# Designing an antibody against a ribbon-helix-helix protein

An arginine at the end of a helix, just before the chain turns into a short loop, marks this site on a predicted DNA-binding protein from Pseudomonadota with a ribbon-helix-helix domain. The binder is an antibody Fv.

Target sequence: MTSSRPVKRSLSLHGHRTSVSLEEEFWEAFRDIARDRGVALNALAAEIDESRGMDSGLASAIRLYVLRHYRQRA

Starting design: VH: QVQLQQPGAELVKPGASVKLSCKASGYTDLFAYVNWVKQRPGQGLEWIGNVFGLYGVKNYNEKFKNKATLTVDTSSSTAYMQLSSLTSDDSAFYYCVRQERSNREYWGQGTLVTVSA VL: EIVMTQAAPSVPVTPGESVSISCRSSKSLKDSDGETQLNWFLQRPGQSPQLLIYRVSNRASGVPDRFSGSGSETAFTLRTSRVEAEDVGVYYCMQTLENPYTFGSGTKLELK

Co-folded model of the target and the binder:
């Protein structure tokens, strides 16, 4: 059904544009979490970006965040 | 239901520091944000900052960056705000606010900080 | 910093009336995902604030359906139909689009 290919998604972090390549299901889940938590999408992305280690890119950090969120079953 | 316990009042001297606590009862969500809000008696509301509990990322209102220090102890479900170099302008109610969902957030009853010689 | 303006500091009402409270922002509160980050709170006398409406028009858990919100990007309205005594207090709008999050100055709903 949904394409498994990553797609470039636009974000604004700290006032500048950036992009991440995310599969549709991860992107949709990320947007759903931001909405459900009452947090602006760019703000959530910036916090994930700030917390990630130097070994991972932003796309990987977002995927891990999404996974952790759904594993908690909040 | 989550409830937030804050001490009712703190009386402190100018120049001192105070550390305000906000303890959540029961199990709480690691993905929640804890916000702090100032309200001088009979006046409006000011956002001080927040902490994202999962990663410990802190966001401060620049106005309070040198006044407030925010921390969270996830093992005890307690958030803290330390106010430093207290002056009479710091006398106010200070609320903690736990935002777990966009449709559900919990407010403590506030701590009245009185700065008096 | 986004300035939130509530032009009316108070609104006198009679129980059973419908009332509207206005709020304007100095810039659009619409985020990159198309969500508008505007919330409404009620602070009853002697109590902490309570969330009423989130993202312009959605009622928070436990809020009576006589409360509704509307608006677009920079101009917002909270409406309560059939005002009850428990609705007395100060109403604040708040933006959560960007740091620092900011509140309006409040509009006090008073019984005549």
């Amino acid at each position: 059904m949904t394409s498994s290919r990553p797609v470039k998604r636009s974000l604004s972090l700290h006032g500048h544009r950036t992009s991440v390549s995310l599969e549709e299901e991860f992107w949709e889940a990320f947007r759903d979490i931001a909405r459900d938590r009452g947090v602006a999408l760019n703000a959530l992305a910036a916090e994930i970006d700030e917390s990630r280690g130097m070994d991972s890119g932003l796309a990987s950090a977002i995927r891990l965040y999404v996974l952790r969120h759904y594993r908690q079953r909040a | 239901q989550v409830q937030l316990q804050q001490p009712g009042a703190e009386l402190v001297k100018p120049g001192a520091s105070v550390k305000l606590s906000c303890k959540a009862s029961g199990y709480t969500d690691l993905f929640a944000y804890v916000n702090w809000v100032k309200q001088r008696p009979g006046q409006g509301l000011e956002w001080i900052g927040n902490v994202f509990g999962l990663y410990g990322v802190k966001n401060y209102n620049e106005k309070f960056k040198n006044k407030a220090t925010l921390t969270v102890d996830t093992s005890s479900s307690t958030a803290y705000m330390q106010l430093s170099s207290l002056t009479s302008d710091d006398s106010a109610f200070y609320y903690c606010v736990r935002q777990e969902r966009s449709n559900r957030e919990y407010w403590g009853q506030g701590t009245l900080v009185t700065v008096s010689a | 910093e986004i300035v939130m303006t509530q032009a009316a500091p108070s609104v006198p009402v009679t129980p059973g009336e419908s009332v509207s409270i206005s709020c304007r922002s100095s810039k659009s509160l619409k985020d990159s995902d198309g969500e508008t980050q505007l919330n409404w709170f009620l602070q009853r006398p002697g109590q902490s604030p309570q969330l009423l409406i989130y993202r312009v028009s959605n009622r928070a858990s436990g809020v009576p359906d006589r409360f509704s919100g509307s608006g677009s990007e920079t101009a917002f309205t909270l409406r309560t139909s059939r005002v009850e005594a428990e609705d007395v207090g100060v109403y604040y709008c708040m933006q959560t689009l960007e740091n620092p999050y900011t509140f309006g100055s409040g509009t006090k709903l008073e019984l005549k």

The prefixes H: and L: mark the antibody's heavy and light chains, each numbered sequentially, and target residues have no prefix. All structures and outcomes here are computed predictions about the interface, not measurements. Each variant is built on and compared with the baseline, the best design so far.

## H:S102K

What happens when a serine in CDR-H3 becomes lysine?

Result: The replacement is expected to help, and it enters the baseline. The serine hydrogen-bonds to the backbones of R35 and D36. The lysine keeps the backbone pairing with D36 and adds another bond to it through its own backbone, while H:N103 takes up the R35 backbone. Elsewhere, H:F31 gains a backbone bond to R37 as H:E100 loses one, and H:F52 reaches L44 as H:L54 leaves Y65. No lysine salt bridge appears, so the benefit may come from how the loops settle.

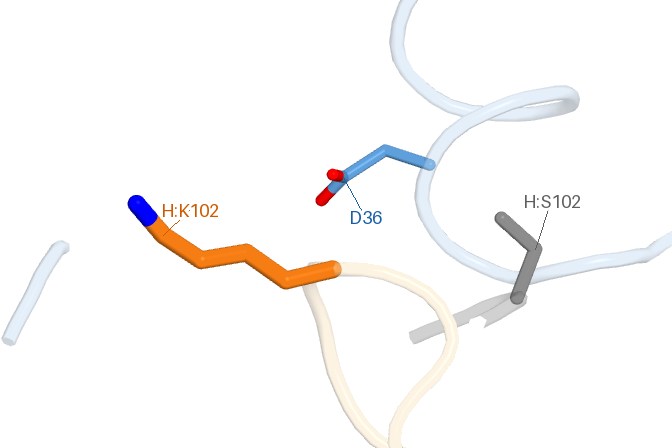
H:S102K beside D36, with the old binder laid onto the new pose, the old side chain in gray, the new one in orange and target residues in blue. Here and below, any dashes link polar atoms that lie close in one sampled model; the description keeps to bonds found in a majority of the models.

## H:R101S

Does the neighboring position need its arginine?

Result: Serine is predicted to be tolerated, with no real change, and the baseline stands. The arginine packs against R37 but brings its positive charge close to both R37 and R73. Serine still touches R37 without that repulsion. Any relief may be offset by the smaller side chain.

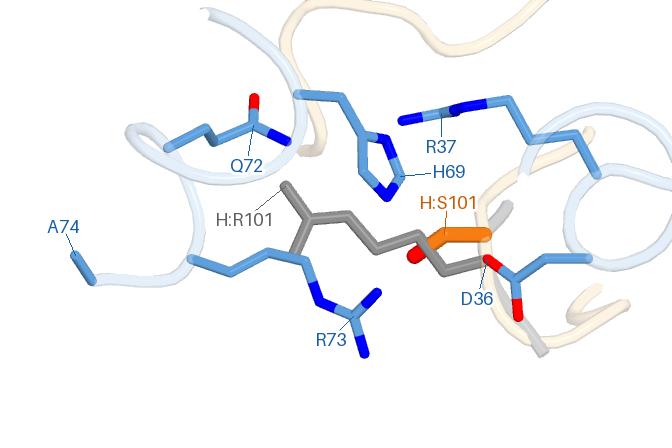
H:R101S among D36, R37, H69, Q72, R73 and A74.

## L:D31L

How does leucine fare in place of an aspartate in CDR-L1?

Result: A large predicted loss follows. The aspartate only grazes A40 and L41, yet with leucine the complex cannot be modelled reliably. Such light contacts do not explain the outcome, though the aspartate may help shape its loop.

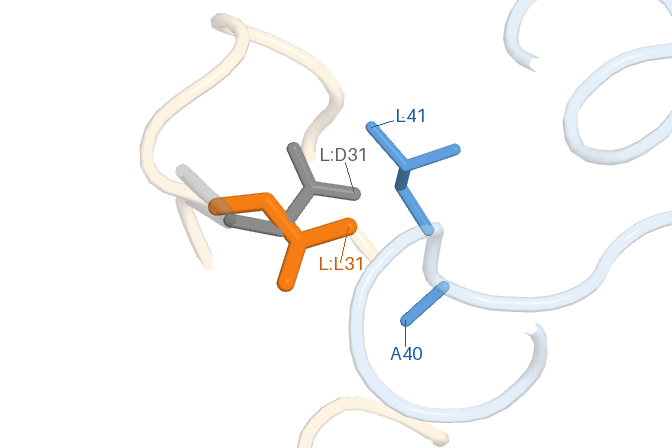
L:D31L near A40 and L41, with the variant laid onto the earlier pose.

## L:E35N

Can asparagine stand in for a glutamate in the same loop?

Result: This is expected to hurt badly. Both residues lie against R35, and the variant even adds contacts from H:Y55 to R68 and from H:R101 to A74. The contacts offer no clear cause. Asparagine is both shorter and uncharged, and this variant cannot separate those differences.

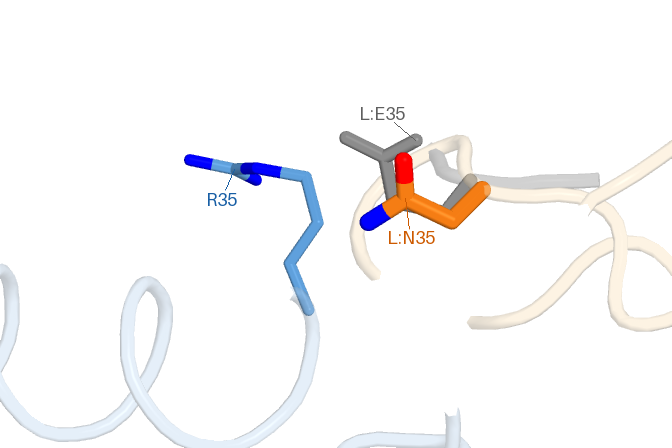
L:E35N beside R35.

## H:F31T, H:R101N and H:N103E

What comes of one replacement in CDR-H1 and two in CDR-H3?

Result: Together they are predicted to be very damaging. H:F31 rests against Y65, R68, H69 and Q72, whereas threonine covers only the first two, although it hydrogen-bonds to R37 and Y65. Asparagine at H:101 gives up the packing on R37. Glutamate at H:103 makes no lasting contact, losing the asparagine's bonds to the backbones of R35, D36 and G38. That network is a plausible cause, but the blame cannot be assigned to any one replacement.

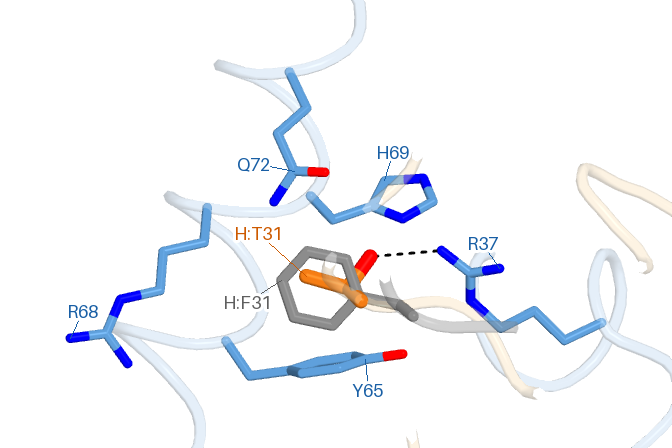
H:F31T with R37, Y65, R68, H69 and Q72.

## H:F31Y

What if this phenylalanine gains just a hydroxyl group?

Result: The prediction is essentially unchanged, so phenylalanine stays. Tyrosine keeps the backbone bond to R37 and the packing against R68, but loses Y65, H69 and Q72. The full set of ring contacts seems dispensable, at least with another aromatic residue here.

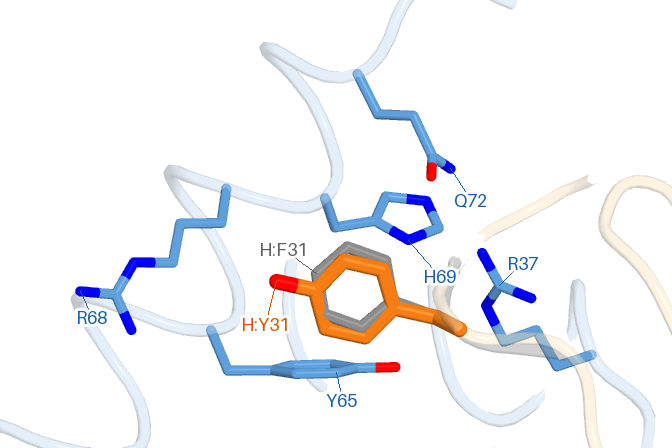
H:F31Y with R37, Y65, R68, H69 and Q72.

## L:R55K

Is one positive residue as good as another in CDR-L2?

Result: Lysine brings a large predicted loss. The arginine lies against R35 and hydrogen-bonds to its backbone, while the lysine variant has no dependable placement on the target. Since the charge is preserved, what matters is probably arginine's reach and its flat guanidinium group, which can stack and donate several hydrogen bonds.

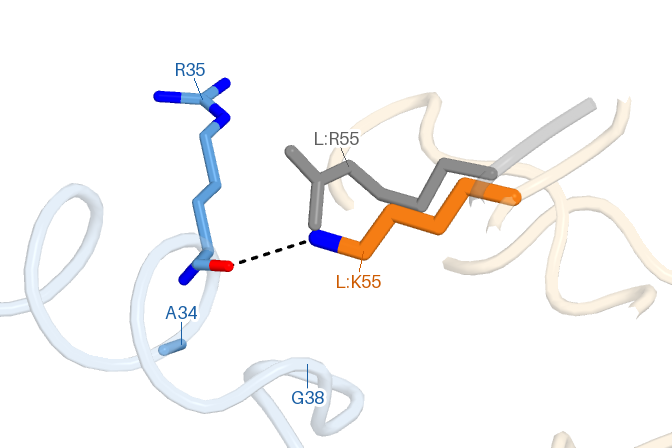
L:R55K near A34, R35 and G38.

## H:L30Y, H:Y55D and L:D31E

How does the design respond to replacements in CDR-H1, CDR-H2 and CDR-L1 at once?

Result: The combination is expected to hurt severely. In the baseline, H:L30 packs against Q72 and bonds to it through its backbone, H:Y55 covers S51 and Y65, and L:D31 brushes A40 and L41. The variant yields no trustworthy complex. Aspartate at H:55 might be repelled by the nearby E47, but the three effects cannot be separated.

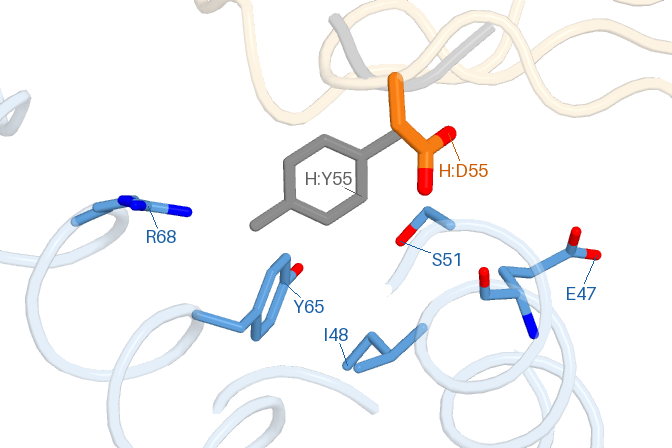
H:Y55D near E47, I48, S51, Y65 and R68, with the variant laid onto the earlier pose.

## H:D29G

What follows when an aspartate in CDR-H1 loses its side chain?

Result: Glycine is predicted to be highly damaging. The aspartate forms a salt bridge with R37 and a hydrogen bond to Q72. Glycine has no side chain for either and may also loosen the loop. The model no longer positions the antibody with confidence.

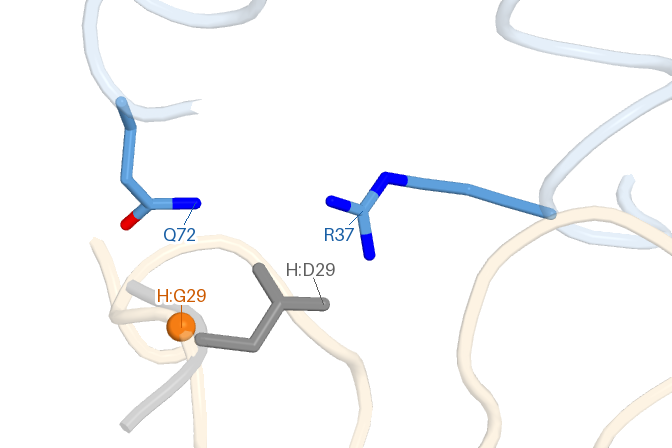
H:D29G near R37 and Q72, with the variant laid onto the earlier pose.

## L:T96E

What does a negative charge do in CDR-L3?

Result: It gives a predicted loss. Threonine and glutamate both just skim G38 and A40, and H:R101 actually loses its close approach to the like charge of R37. The contacts leave the loss unexplained, although this small, uncharged patch offers a carboxylate no obvious partner.

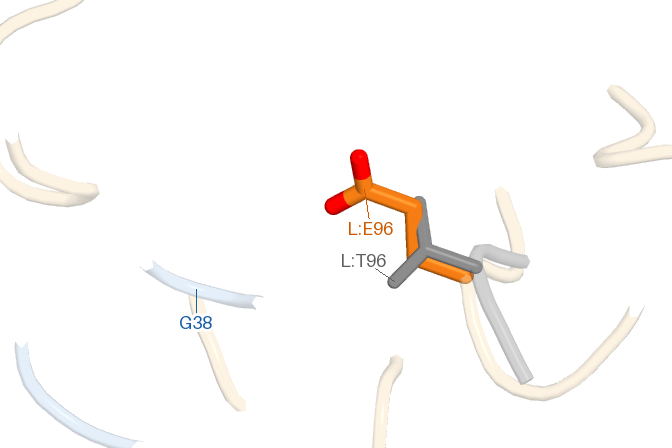
L:T96E near G38.

## H:L30I, L:D33V and L:L97Y

How do these three hydrophobic or aromatic replacements work together?

Result: The set is expected to hurt greatly. Valine at L:33 keeps the packing against R31 and L41 but loses the aspartate's salt bridges to R31 and R35. Isoleucine at H:30 still touches Q72 without the backbone bond, and H:F31 loses its bond to R37. Tyrosine at L:97, like leucine, hardly reaches A40. The missing salt bridges are a likely contributor, though L:D33V is not tested alone.

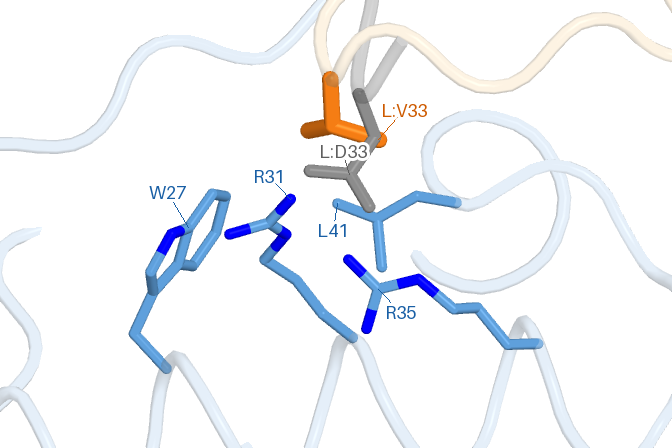
L:D33V with W27, R31, R35 and L41.

## L:S32G

Can glycine take the place of a serine in CDR-L1?

Result: The replacement is predicted to be tolerated but brings no gain, so it is not kept. Serine hydrogen-bonds to N42, and glycine has no persistent contact. That bond appears to be worth little, perhaps because water can serve N42 equally well.

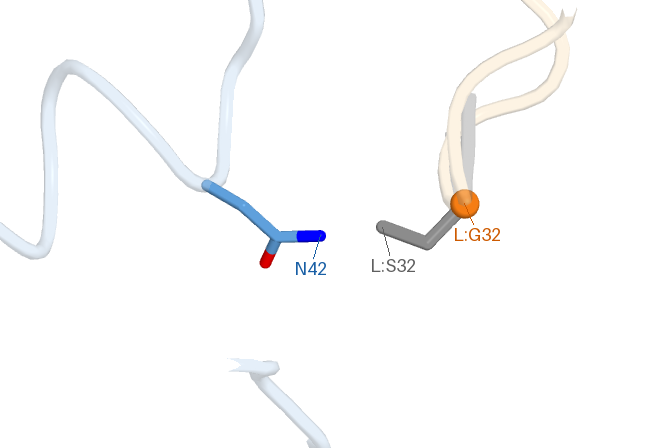
L:S32G beside N42.

## H:Y33T

What happens when a CDR-H1 tyrosine shrinks to threonine?

Result: There is neither a predicted gain nor a loss, and tyrosine stays. Its ring packs against V39 and E47, while threonine holds no stable contact. Neighbors may compensate: H:F52 trades Y65 for V39, and H:Y55 gains a hydrogen bond to R68.

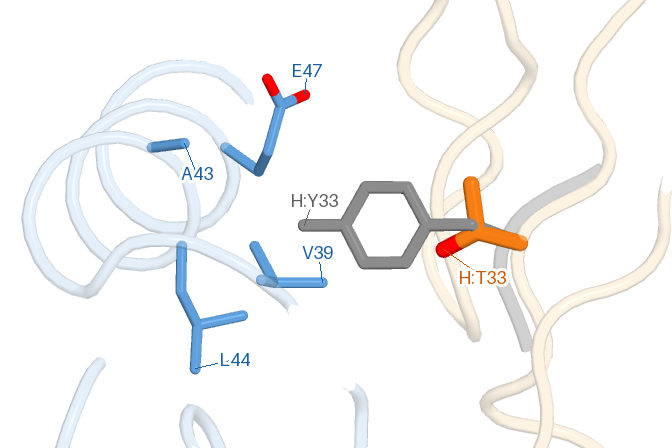
H:Y33T with V39, A43, L44 and E47.

## H:D29Q

Will a polar amide serve in place of this aspartate?

Result: Glutamine produces a large predicted loss, with no reliable model of the complex. It can form hydrogen bonds, but it is longer than aspartate and cannot make the salt bridge to R37. Taken with the glycine variant, this suggests that the position needs a well-placed negative charge.

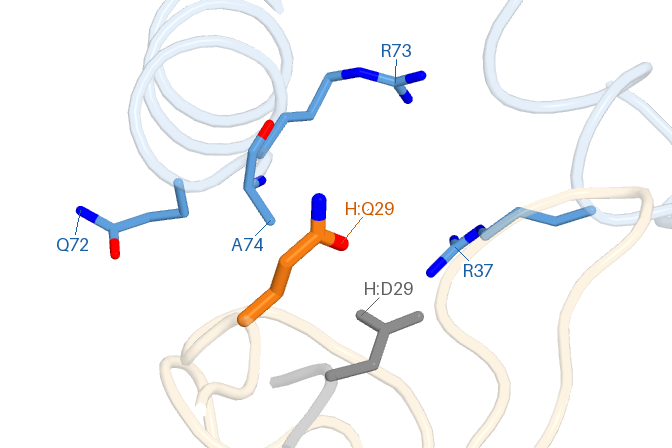
H:D29Q near R37, Q72, R73 and A74.

## H:F52W, H:L54Y and L:S32I

What is the effect of bulkier side chains in CDR-H2 and CDR-L1?

Result: The trio is predicted to be advantageous and is carried into the baseline. Tryptophan at H:52 keeps the contacts with L44, E47 and Y65 and extends to I48. Isoleucine at L:32 exchanges the hydrogen bond to N42 for packing against L11, L41 and N42. Tyrosine at H:54 just reaches R68, where leucine had no steady partner. Covering more hydrophobic surface probably explains the gain, but no single replacement can take the credit.

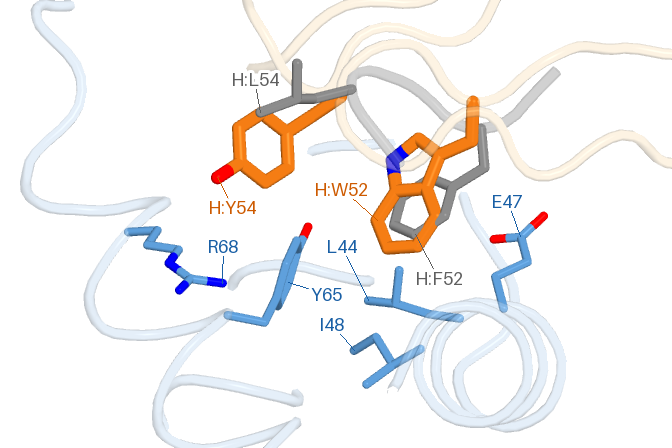
H:F52W and H:L54Y with L44, E47, I48, Y65 and R68.

## L:E35Q

How does glutamine compare with glutamate here?

Result: It is predicted to be tolerated, about level with the baseline, which keeps glutamate. Both residues pack against R35. Glutamine drops the charge but retains the length, whereas asparagine drops both and fares much worse. Reach may therefore matter more than charge, although the two variants have different baselines.

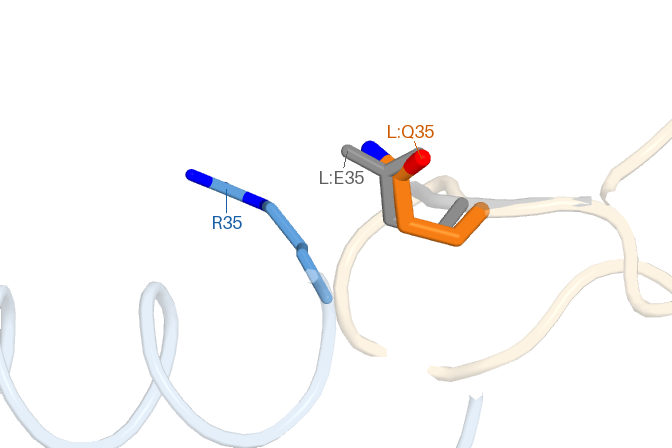
L:E35Q beside R35.

## H:Y55S

What does serine do in place of this CDR-H2 tyrosine?

Result: It is expected to help, and it is kept. The tyrosine packs against S51 and Y65 and hydrogen-bonds to R68. Serine instead hydrogen-bonds to S51, and H:Y54 now rests against Y65. The smaller residue may make room for its aromatic neighbor, which the earlier H:Y55D variant lacks. The gain comes despite the loss of H:L30's packing on Q72 and of a salt bridge between H:R101 and D36.

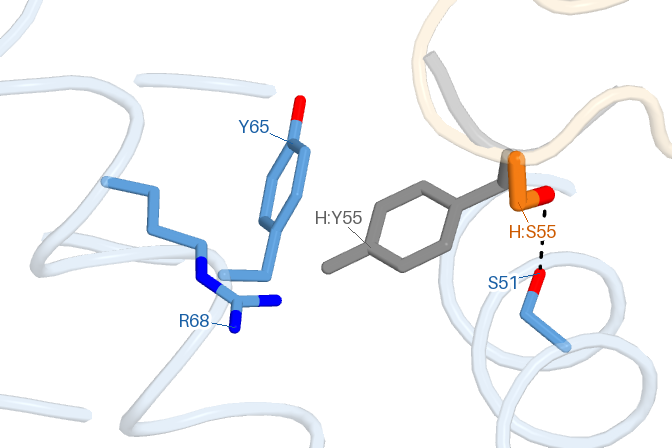
H:Y55S with S51, Y65 and R68.

## The final design

The best design overall carries H:F52W, H:L54Y, H:Y55S, H:S102K and L:S32I. It shows a large predicted gain over the start, and its interface is modelled with confidence.

Final sequence: VH: QVQLQQPGAELVKPGASVKLSCKASGYTDLFAYVNWVKQRPGQGLEWIGNVWGYSGVKNYNEKFKNKATLTVDTSSSTAYMQLSSLTSDDSAFYYCVRQERKNREYWGQGTLVTVSA VL: EIVMTQAAPSVPVTPGESVSISCRSSKSLKDIDGETQLNWFLQRPGQSPQLLIYRVSNRASGVPDRFSGSGSETAFTLRTSRVEAEDVGVYYCMQTLENPYTFGSGTKLELK

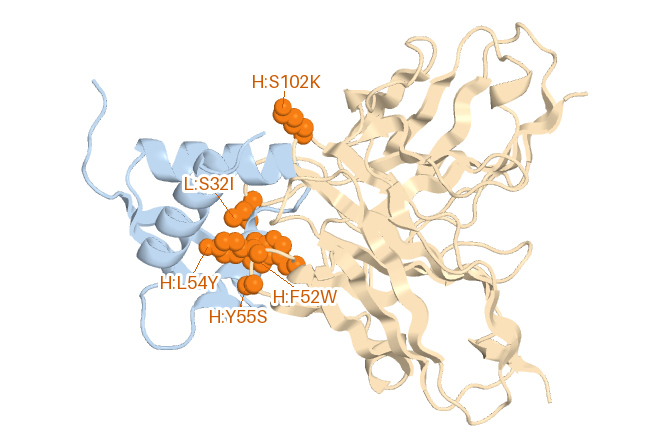
The whole final complex, with the target in pale blue, the binder in pale orange and side chains that differ from the start as orange spheres.

## What this target wants from a binder

The predictions favor precise polar partners around the target's arginines. These are aspartate at H:29 for R37 and Q72, arginine at L:55 for R35, and probably aspartate at L:33 for R31 and R35. Position L:35 suits the length of glutamate or glutamine. In CDR-H3, H:Q99, H:K102 and H:N103 together hydrogen-bond along the target backbone from R35 to G38.

The hydrophobic patches appear to reward bulk. The favored combination puts tryptophan at H:52 over L44, I48 and Y65, tyrosine at H:54 against Y65 and R68, and isoleucine at L:32 against L11 and L41, with a small serine at H:55 bonding to S51. Either phenylalanine or tyrosine serves at H:31, and H:33 and H:101 accept smaller residues.

The predictions argue against neutralizing H:D29, exchanging L:R55 for lysine, shortening L:E35 to asparagine, or placing leucine at L:31 or glutamate at L:96. The last two show that even a residue with little target contact may not be free to change.